# Side-chain replacements in a minibinder against 1,4-dihydroxy-2-naphthoyl-CoA hydrolase

The target was 1,4-dihydroxy-2-naphthoyl-CoA hydrolase from Prochlorococcus marinus.

Target sequence: MLNSLLPADWLYLERIVRFGETDSAGVIHFYQLLRWCHESWEESLERYGLKAADVFPNILNKEKQPLVALPIIHCEADFWKPLQTGDHISIELLPKKISAGSFQVTFKFKRGDNYVAQALIQHQAINSQTRSCCELSTKINSWLAESLCID

Starting minibinder sequence: SNADDRLHVSLDIDISDPYEVKAVAVAILNGKTYDPVIGIVKRDADGALWAYIDLDFDGRRKAYIFLPID

This is the structural model for those sequences.
């Protein structure tokens, strides 16, 4: 018997801006936002219950690679307000299935009640060996389906 | 000032040829659309594929993309 989890448990994350993530003017680098997006997606999968080895490459054991790879084919980011060291940021993830073989995640970034940035990353499923387009794995499809709960 | 800037960046990654992955970025800063920038795509020593794009906004502001693709 497992504890019940709600979508908010894996779709709402928090982090604090660190000094090493800022430029000489004391604000975050643009690329840090995209890194945060990817890290937040990884954390969401983990909180949902997926193991990293089932989704991501394993450099130490090439024979244990996932059957489906999820390369990025598109991303967007909007910066509205600067962020600086020590800012508390909440991150809301909005996953959306696009097709049998692709999905996207929208990331909304807030400081307090104010939106400061947003981003979107789109993934395409491919067979890890042939690199041909394929369907999303059952595990990713489960995460997507349970992340679409509304109300 | 930079505090009032509104920056939008999009990046398209064409993976249709596994031997020639291409990355192109387009940026809009304060309503001005800048020319597309072709990214450098390289595989690191561990086999991970990365896109690198340097964006320059008339010498006054810079942004760069450093993104693991797969």
């Amino acid at each position: 018997m497992l504890n019940s989890l709600l979508p908010a448990d894996w779709l709402y994350l928090e982090r604090i801006v660190r000094f090493g993530e800022t430029d000489s003017a004391g604000v975050i680098h643009f690329y840090q936002l995209l890194r945060w997006c990817h890290e937040s997606w990884e954390e969401s999968l983990e909180r949902y219950g997926l193991k990293a080895a089932d989704v991501f490459p394993n450099i130490l054991n090439k024979e244990k690679q996932p059957l489906v790879a999820l390369p990025i084919i598109h991303c967007e980011a909007d910066f509205w307000k600067p962020l600086q060291t020590g800012d508390h940021i909440s991150i809301e993830l909005l996953p959306k299935k696009i097709s049998a073989g692709s999905f996207q995640v929208t990331f909304k970034f807030k400081r307090g009640d104010n939106y400061v940035a947003q981003a979107l990353i789109q993934h395409q499923a491919i067979n890890s060996q042939t690199r041909s387009c394929c369907e999303l794995s059952t595990k990713i499809n489960s995460w997507l389906a349970e992340s679409l709960c509304i109300d | 000032s930079n505090a009032d800037d509104r920056l939008h960046v999009s990046l398209d990654i064409d993976i249709s040829d596994p031997y020639e992955v291409k990355a192109v970025a387009v940026a809009i800063l304060n309503g001005k659309t800048y020319d597309p920038v072709i990214g450098i795509v390289k595989r690191d020593a561990d086999g991970a594929l990365w896109a690198y794009i340097d964006l320059d906004f008339d010498g006054r502001r810079k942004a760069y993309i450093f993104l693991p693709i797969d």

Nothing here was measured: every structure and every outcome was a computed prediction.

## 1. Ile13→Phe/Ile15→Val

In the starting binder, Ile13 lay against target Ile72 and Ile73, pairing backbones with the latter, while loop residue Ile15 touched target Pro71 and Ile73. Given these replacements, predicted binding dropped, and the starting design remained the incumbent.

Phe13 kept the same contacts, but the shorter Val15 no longer reached target Ile73. This hydrophobic patch probably suited isoleucine's size and shape, though either replacement could have caused the loss.

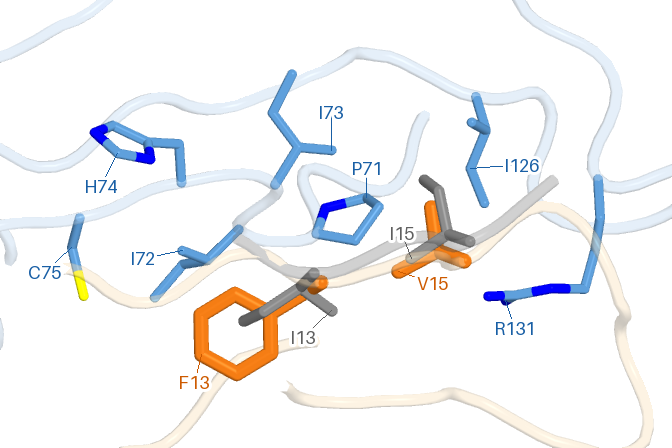
Ile13→Phe/Ile15→Val, with old side chains in gray, new ones in orange and target residues, including Pro71, Ile72 and Ile73, in blue. Here and below, any dashes link polar atoms that lie close in one sampled model; the description keeps to bonds found in a majority of the models.

## 2. Leu11→Ser/Asp46→Met

Leu11, in the binder's first strand, rested on target Cys75, and loop residue Asp46 touched target Ile59. The binder bearing these replacements was predicted to underperform the incumbent by a wide margin and was set aside.

Ser11 kept the backbone hydrogen bonds to target His74 and Cys75 but lost the side-chain packing, and Met46 met target Tyr31 instead of Ile59. Binder Ile13 and Ile15 also lost contacts. A small polar residue at position 11 plausibly left the strand underpacked, although its effect was not isolated.

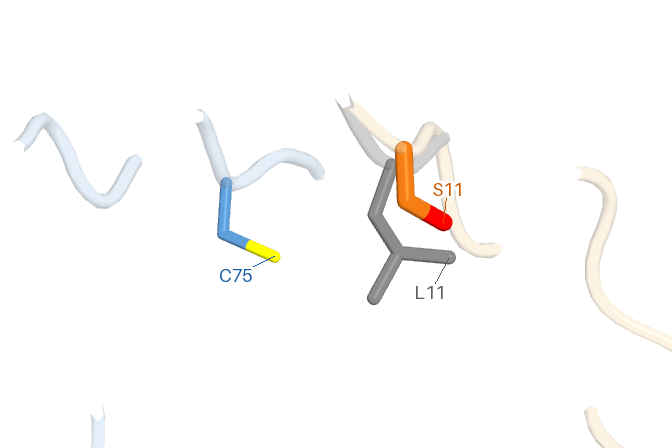
Leu11→Ser beside target Cys75.

## 3. His8→Arg/Leu11→Ile

Binder His8 lay against target Glu76 and Asp78 and hydrogen-bonded to the latter, while Leu11 covered target Cys75. For modelled binding, the pair was slightly beneficial, and this variant became the incumbent.

Arg8 formed salt bridges with both acids. Ile11 preserved leucine's contacts, and binder Leu67 joined it on target Cys75. Either charge pairing or the preference of β-branched isoleucine for strands could have supplied the gain.

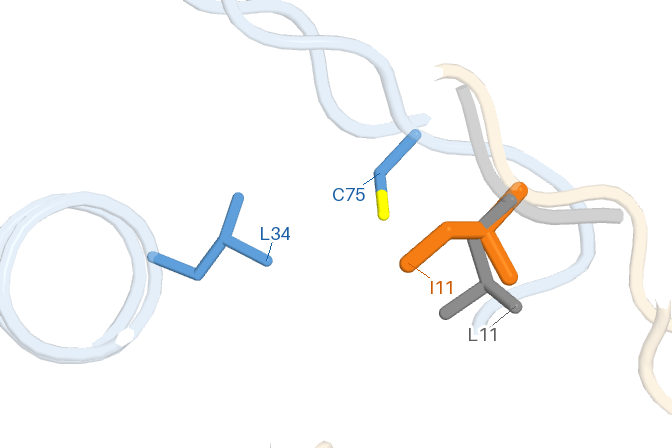
Leu11→Ile with target Leu34 and Cys75.

## 4. Ala63→Glu/Phe66→Pro

In the binder's fifth strand, Ala63 grazed target Phe30 and Phe66 leaned on target Tyr31. Computed affinity decreased sharply relative to the incumbent, so this variant was dropped.

Glu63 only brushed target His29 and Phe30, and Pro66 still met Tyr31. Elsewhere, binder Ile15, Asp46 and Leu67 lost their contacts with target Gln124, Ile59 and Ile72, respectively. That suggested a wider change in fit, but the local contacts did not explain so large a fall.

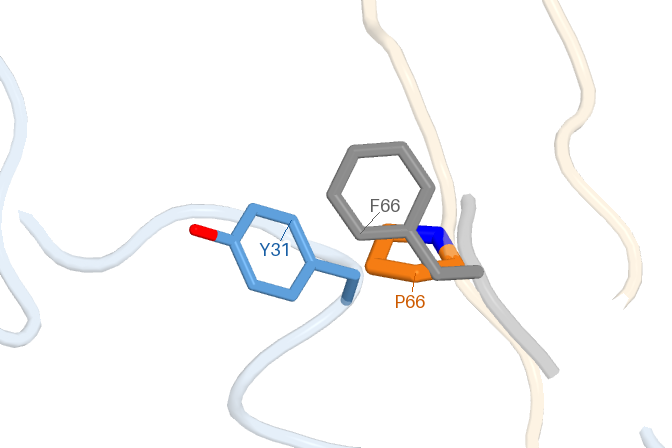
Phe66→Pro beside target Tyr31.

## 5. Val9→Ile/Tyr64→Arg

Binder Val9 touched target Phe30 and paired backbones with Ala77, whereas binder Tyr64 hardly reached target Tyr31. When binding was modelled, these replacements hurt it slightly, and the incumbent stayed.

Both new residues reproduced the old contacts, but binder Leu7 came away from target Phe30, among other shifts. Isoleucine's extra carbon may have disturbed the packing around that ring.

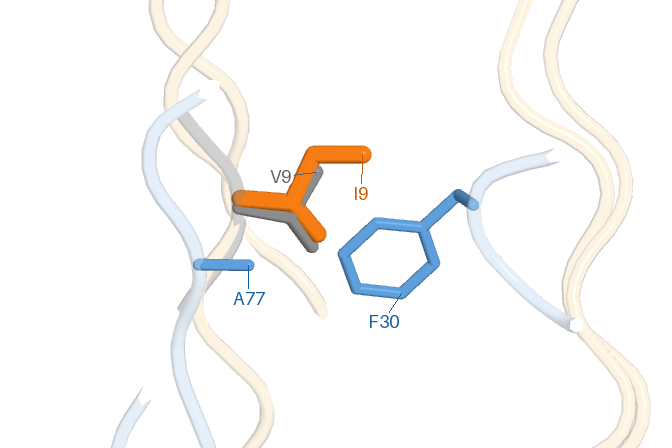
Val9→Ile with target Phe30 and Ala77.

## 6. Ser1→Gly/Leu55→Phe

Ser1, at the binder's tip, skimmed target Ala25, and Leu55 in its fourth strand had no lasting contact with the target. Predicted binding essentially stayed put, and neither replacement was kept.

Gly1 brushed target Asp23, Ser24 and Ala25, while Phe55 remained out of contact. Some interactions shifted elsewhere, but both positions were probably too peripheral to matter much.

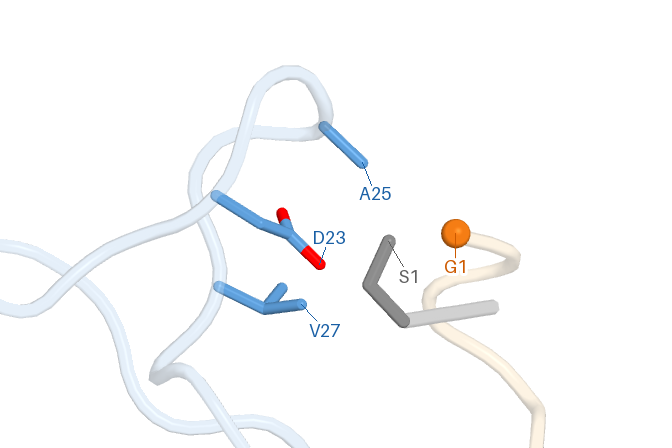
Ser1→Gly with target Asp23, Ala25 and Val27.

## 7. Tyr64→His/Phe66→Pro

Both binder residues met target Tyr31, Tyr64 faintly and Phe66 more fully. With these replacements, expected binding rose slightly, making this variant the incumbent.

His64 and Pro66 met Tyr31 much as their predecessors had, and binder Leu67 lost target Ile72, so the contacts did not account for the gain. Proline lacks a backbone NH and often disrupts strands, yet it was tolerated here. Its showing in variant 4 apparently depended on the residues around it.

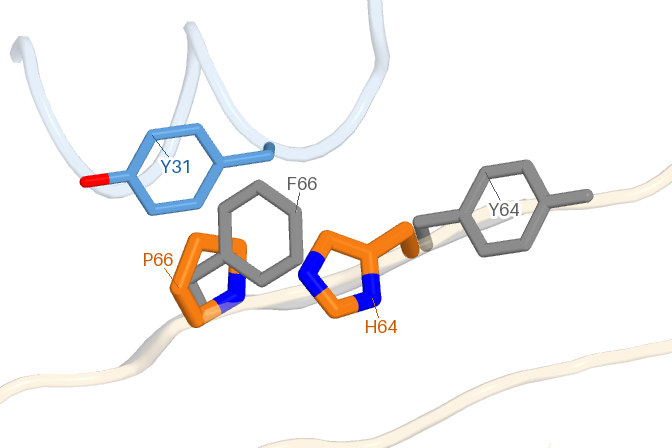
Tyr64→His/Phe66→Pro beside target Tyr31.

## 8. Asp12→Thr/Ile69→Asp

Binder Asp12 hydrogen-bonded to target His74, while binder Ile69 sat against target Pro71 and paired backbones with Ile72. The variant fell far short of the incumbent in the predictions and was discarded.

Thr12 kept its hydrogen bond, but Asp69 lost both contacts and touched target Pro57 instead. The likeliest reading was that a charged residue with little liking for strands had unfastened this end of the binder from a hydrophobic stretch.

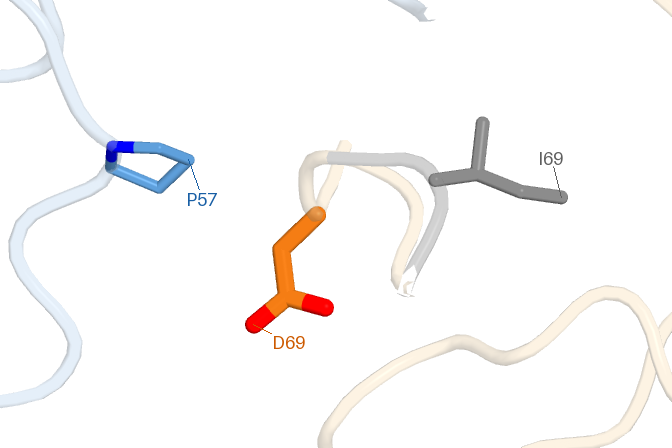
Ile69→Asp with target Pro57, the old binder overlaid on the new pose.

## 9. Arg8→His/Asp70→Gln

Binder Arg8 made salt bridges with target Glu76 and Asp78, and binder Asp70 made one with target Arg131 while touching Pro71. For computed binding, replacing them was largely inconsequential, and the incumbent stood.

His8 lay against both acids and hydrogen-bonded to Asp78, while Gln70 settled on target Leu70 and Pro71. The salt bridges seemed dispensable, perhaps because pairing charges carries a cost in stripping away their water.

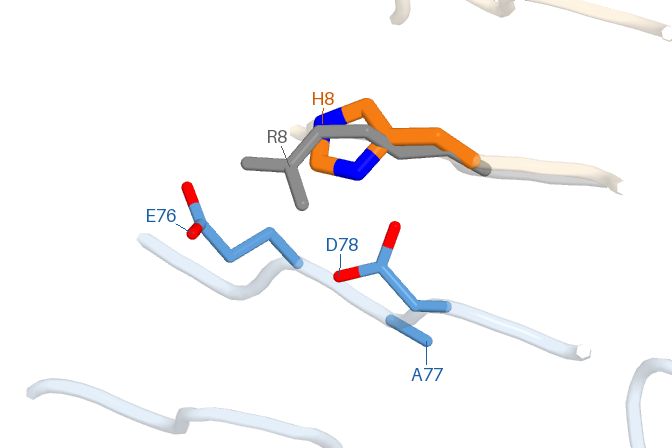
Arg8→His with target Glu76, Ala77 and Asp78.

## 10. Val24→Thr/Pro66→Glu

Val24, in the binder's second strand, had no regular partner on the target, and binder Pro66 rested on target Tyr31. Predicted affinity was roughly maintained, and the incumbent was unchanged.

Thr24 stayed off the interface, and Glu66 still lay against Tyr31. Position 66 thus appeared to accept a charged side chain, possibly because glutamate's methylene groups can also cover an aromatic ring.

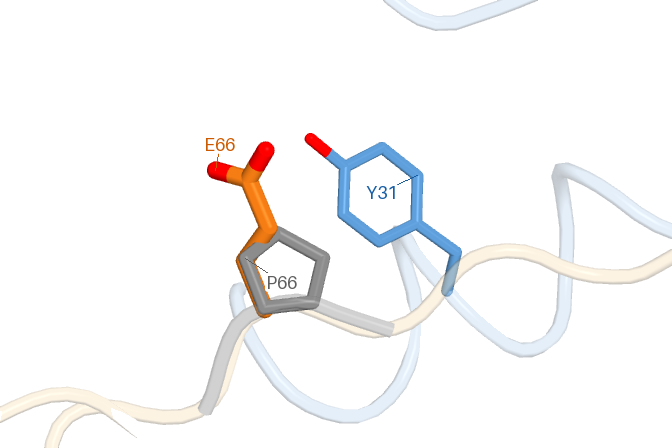
Pro66→Glu beside target Tyr31.

## 11. Ala48→Asp/Pro66→Tyr

Binder Ala48 made no persistent contact with the target, whereas binder Pro66 touched target Tyr31. Evaluated computationally, the replacements hurt binding and were not carried forward.

Neither new residue held a contact with the target, and binder Ile65 slipped off target Phe30. Reduced coverage of these neighbouring aromatics was a plausible cause, though an effect of Asp48 on the binder's own fold could not be excluded.

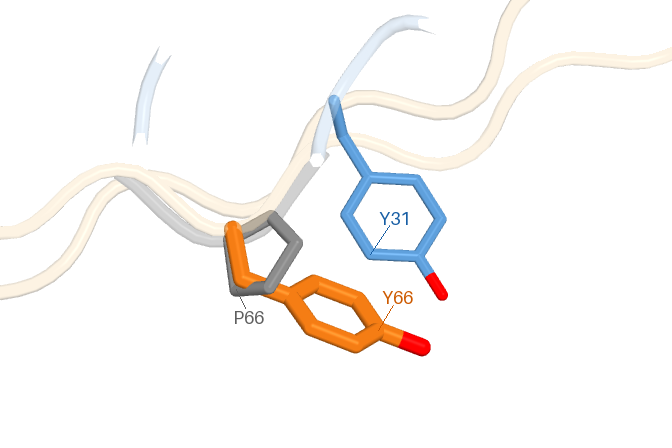
Pro66→Tyr with target Tyr31.

## 12. Asp46→Tyr/Ala63→Glu

Binder Asp46 lay against target Ile59, and binder Ala63 by now had no consistent target contact. Modelled binding went up slightly with this pair, which entered the incumbent.

Tyr46 stayed on Ile59, Glu63 grazed target Phe30, and binder Ala3 picked up target Pro82. An aromatic ring may have been a better neighbour for isoleucine than a carboxylate, but the credit could not be divided. Glu63 and Pro66, the pair from variant 4, now coexisted without an evident penalty in a binder that also carried Tyr46 and His64.

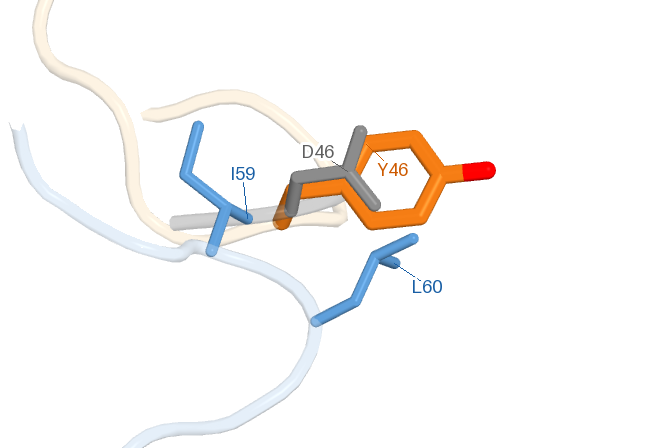
Asp46→Tyr with target Ile59 and Leu60.

## 13. Arg8→Tyr/Ile15→His

Binder Arg8 bridged target Glu76 and Asp78, while binder Ile15 nestled among target Pro71, Ile73 and Gln124. Given these replacements, predicted binding dropped steeply, and the incumbent held.

Tyr8 touched both acids and hydrogen-bonded to Glu76. His15 kept Pro71 and bonded to the backbone of target Ile72, but left Ile73 and Gln124. Since variant 9 had shed the salt bridges harmlessly, lost packing at position 15 was the stronger suspect, echoing variant 1.

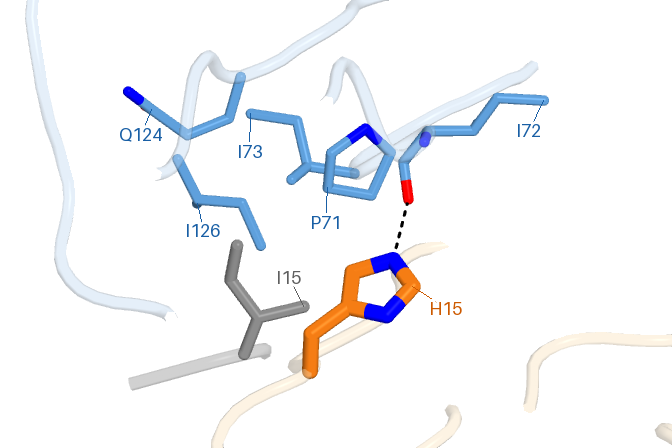
Ile15→His with target Pro71, Ile72, Ile73 and Gln124.

## 14. Ile13→Trp/Tyr46→Val

Binder Ile13 fitted against target Ile72 and Ile73, and binder Tyr46 covered target Ile59. The binder bearing both replacements greatly underperformed the incumbent in the predictions and went no further.

Trp13 spread onto target His74 and Cys75 as well, and Val46 retained Ile59. However, binder Ile15 lost target Pro71, and binder Arg6 lost target Trp80. Both variants with an aromatic residue at position 13 fared worse, suggesting that bulk there disturbed the fit even when it added contacts.

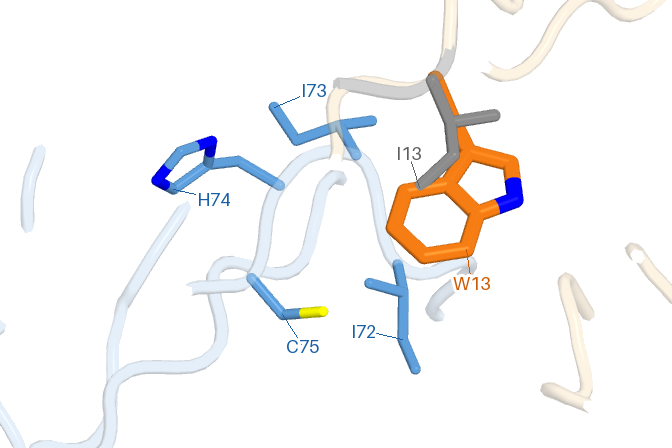
Ile13→Trp with target Ile72, Ile73, His74 and Cys75.

## 15. Tyr46→Asn/Pro66→Met

Binder Tyr46 and Pro66 rested on target Ile59 and Tyr31, respectively. For expected binding, replacing them made little difference, so both were retained.

Asn46 and Met66 took over the same partners, which argued against a strict need for a ring at position 46. The salt bridge from binder Asp70 to target Arg131 disappeared, again at no apparent net cost.

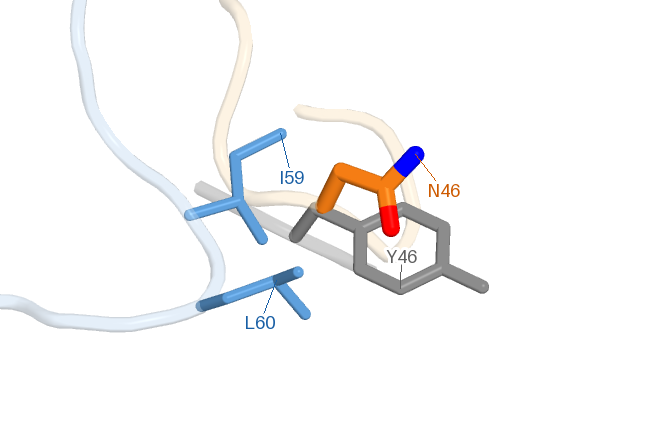
Tyr46→Asn with target Ile59 and Leu60.

## 16. Arg8→His/Pro68→Lys

Binder Arg8 paired with target Glu76 and Asp78, and binder Pro68 made only glancing contact with target Ile72. Computed affinity increased slightly over the incumbent, and this variant took its place.

His8 again touched both acids and hydrogen-bonded to Asp78, while Lys68 merely brushed Ile72. The contacts offered no clear explanation. Arg8→His had been part of a neutral pair in variant 9, so removing a strand proline beside binder Ile69 may have helped, but that replacement was never tested alone.

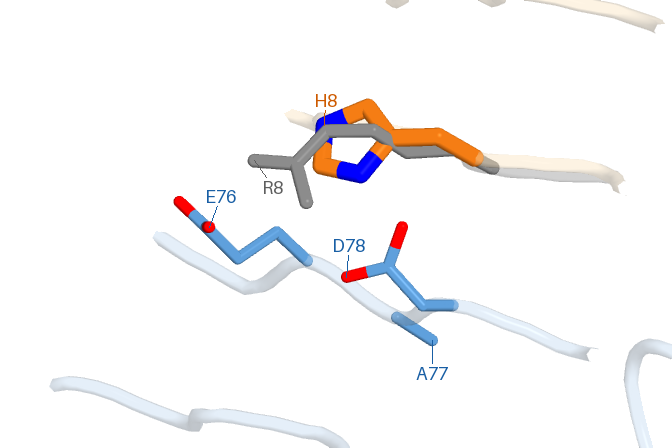
Arg8→His beside target Glu76, Ala77 and Asp78.

## 17. Ser10→Val/Pro66→Leu

Binder Ser10 lightly touched target His74, Cys75 and Glu76, and binder Pro66 sat on target Tyr31. When binding was computed, the replacements hurt it, and neither was adopted.

Val10 pressed against Glu76, while binder His8 lost its packing there and binder Ile11 lost its backbone hydrogen bond to target His74. Leu66 scarcely reached Tyr31. Crowding along the first strand or a looser hold on Tyr31, as in variant 11, could have been responsible.

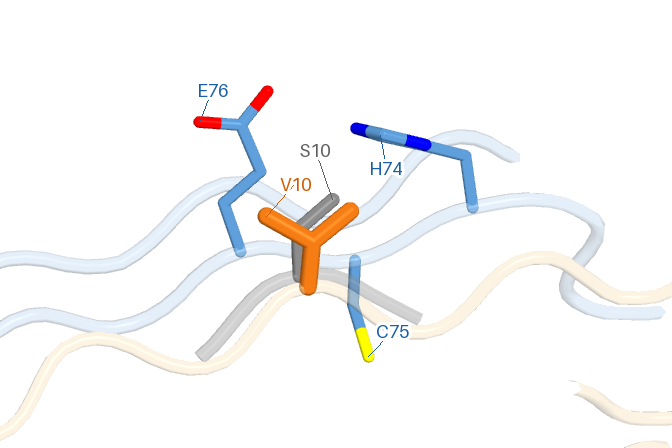
Ser10→Val with target His74, Cys75 and Glu76.

## 18. Arg6→Glu/Glu63→Tyr

Binder Arg6 lay against target Trp80, and binder Glu63 had settled onto target Phe30. Predicted binding went down with these replacements, leaving the incumbent in place.

Glu6 only skimmed target Phe79 and Trp80, and Tyr63 turned to target His29. Arginine's long, positive side chain generally suits a tryptophan ring better than glutamate does, though leaving Phe30 may also have mattered.

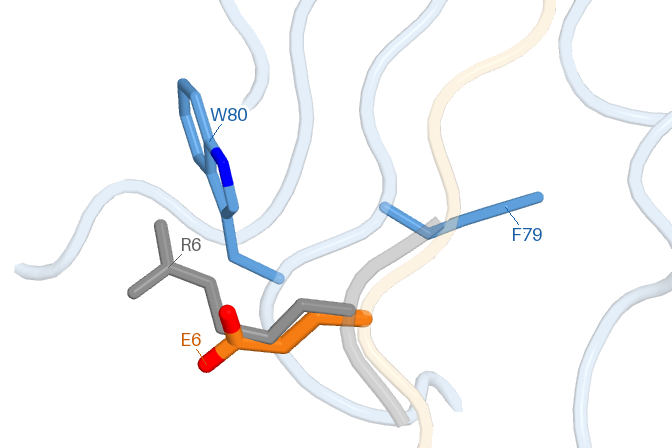
Arg6→Glu with target Phe79 and Trp80.

## The final design and what the target wanted

Variant 16 was the best overall, differing from the start by Leu11→Ile/Asp46→Tyr/Ala63→Glu/Tyr64→His/Phe66→Pro/Pro68→Lys, with position 8 back at histidine. Each accepted step was slight, but together they gave far better predicted binding than the start, with a confidently modelled interface.

Final minibinder sequence: SNADDRLHVSIDIDISDPYEVKAVAVAILNGKTYDPVIGIVKRDAYGALWAYIDLDFDGRRKEHIPLKID

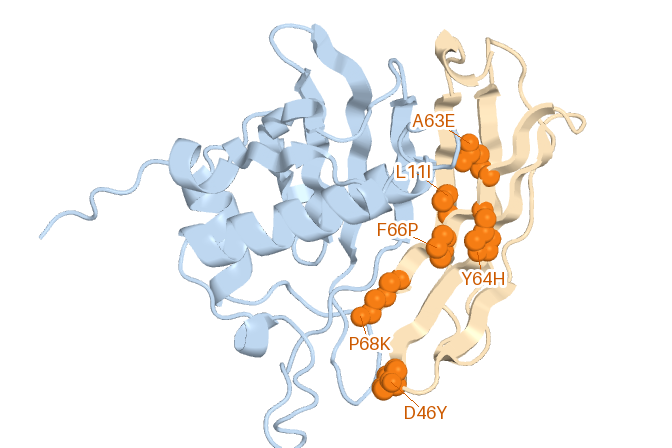
The final complex, with the target in pale blue, the binder in pale orange and side chains that differ from the start as orange spheres.

The predictions favored an interface built on backbone pairing, with binder residues 7, 9, 11 and 13 bonded to target Phe79, Ala77, Cys75 and Ile73, and binder Ile69 to target Ile72. Moderately sized aliphatic side chains suited this framework: leucine at binder position 7, valine at 9, and isoleucine at 11, 13, 15 and 69. Binder Ile65 and Leu67, never replaced, added hydrophobic packing from the fifth strand.

Around that core, the predictions favored binder Arg6 against target Trp80, histidine or arginine at position 8 facing target Glu76 and Asp78, and a small serine at position 10. At binder position 66, staying against target Tyr31 seemed to count for more than side-chain class, while positions 46 and 70 tolerated neutral polar residues. As far as paired replacements could show, the things to avoid in the binder were aromatic bulk at 13, a shorter or polar residue at 11 or 15, and an acid at 69.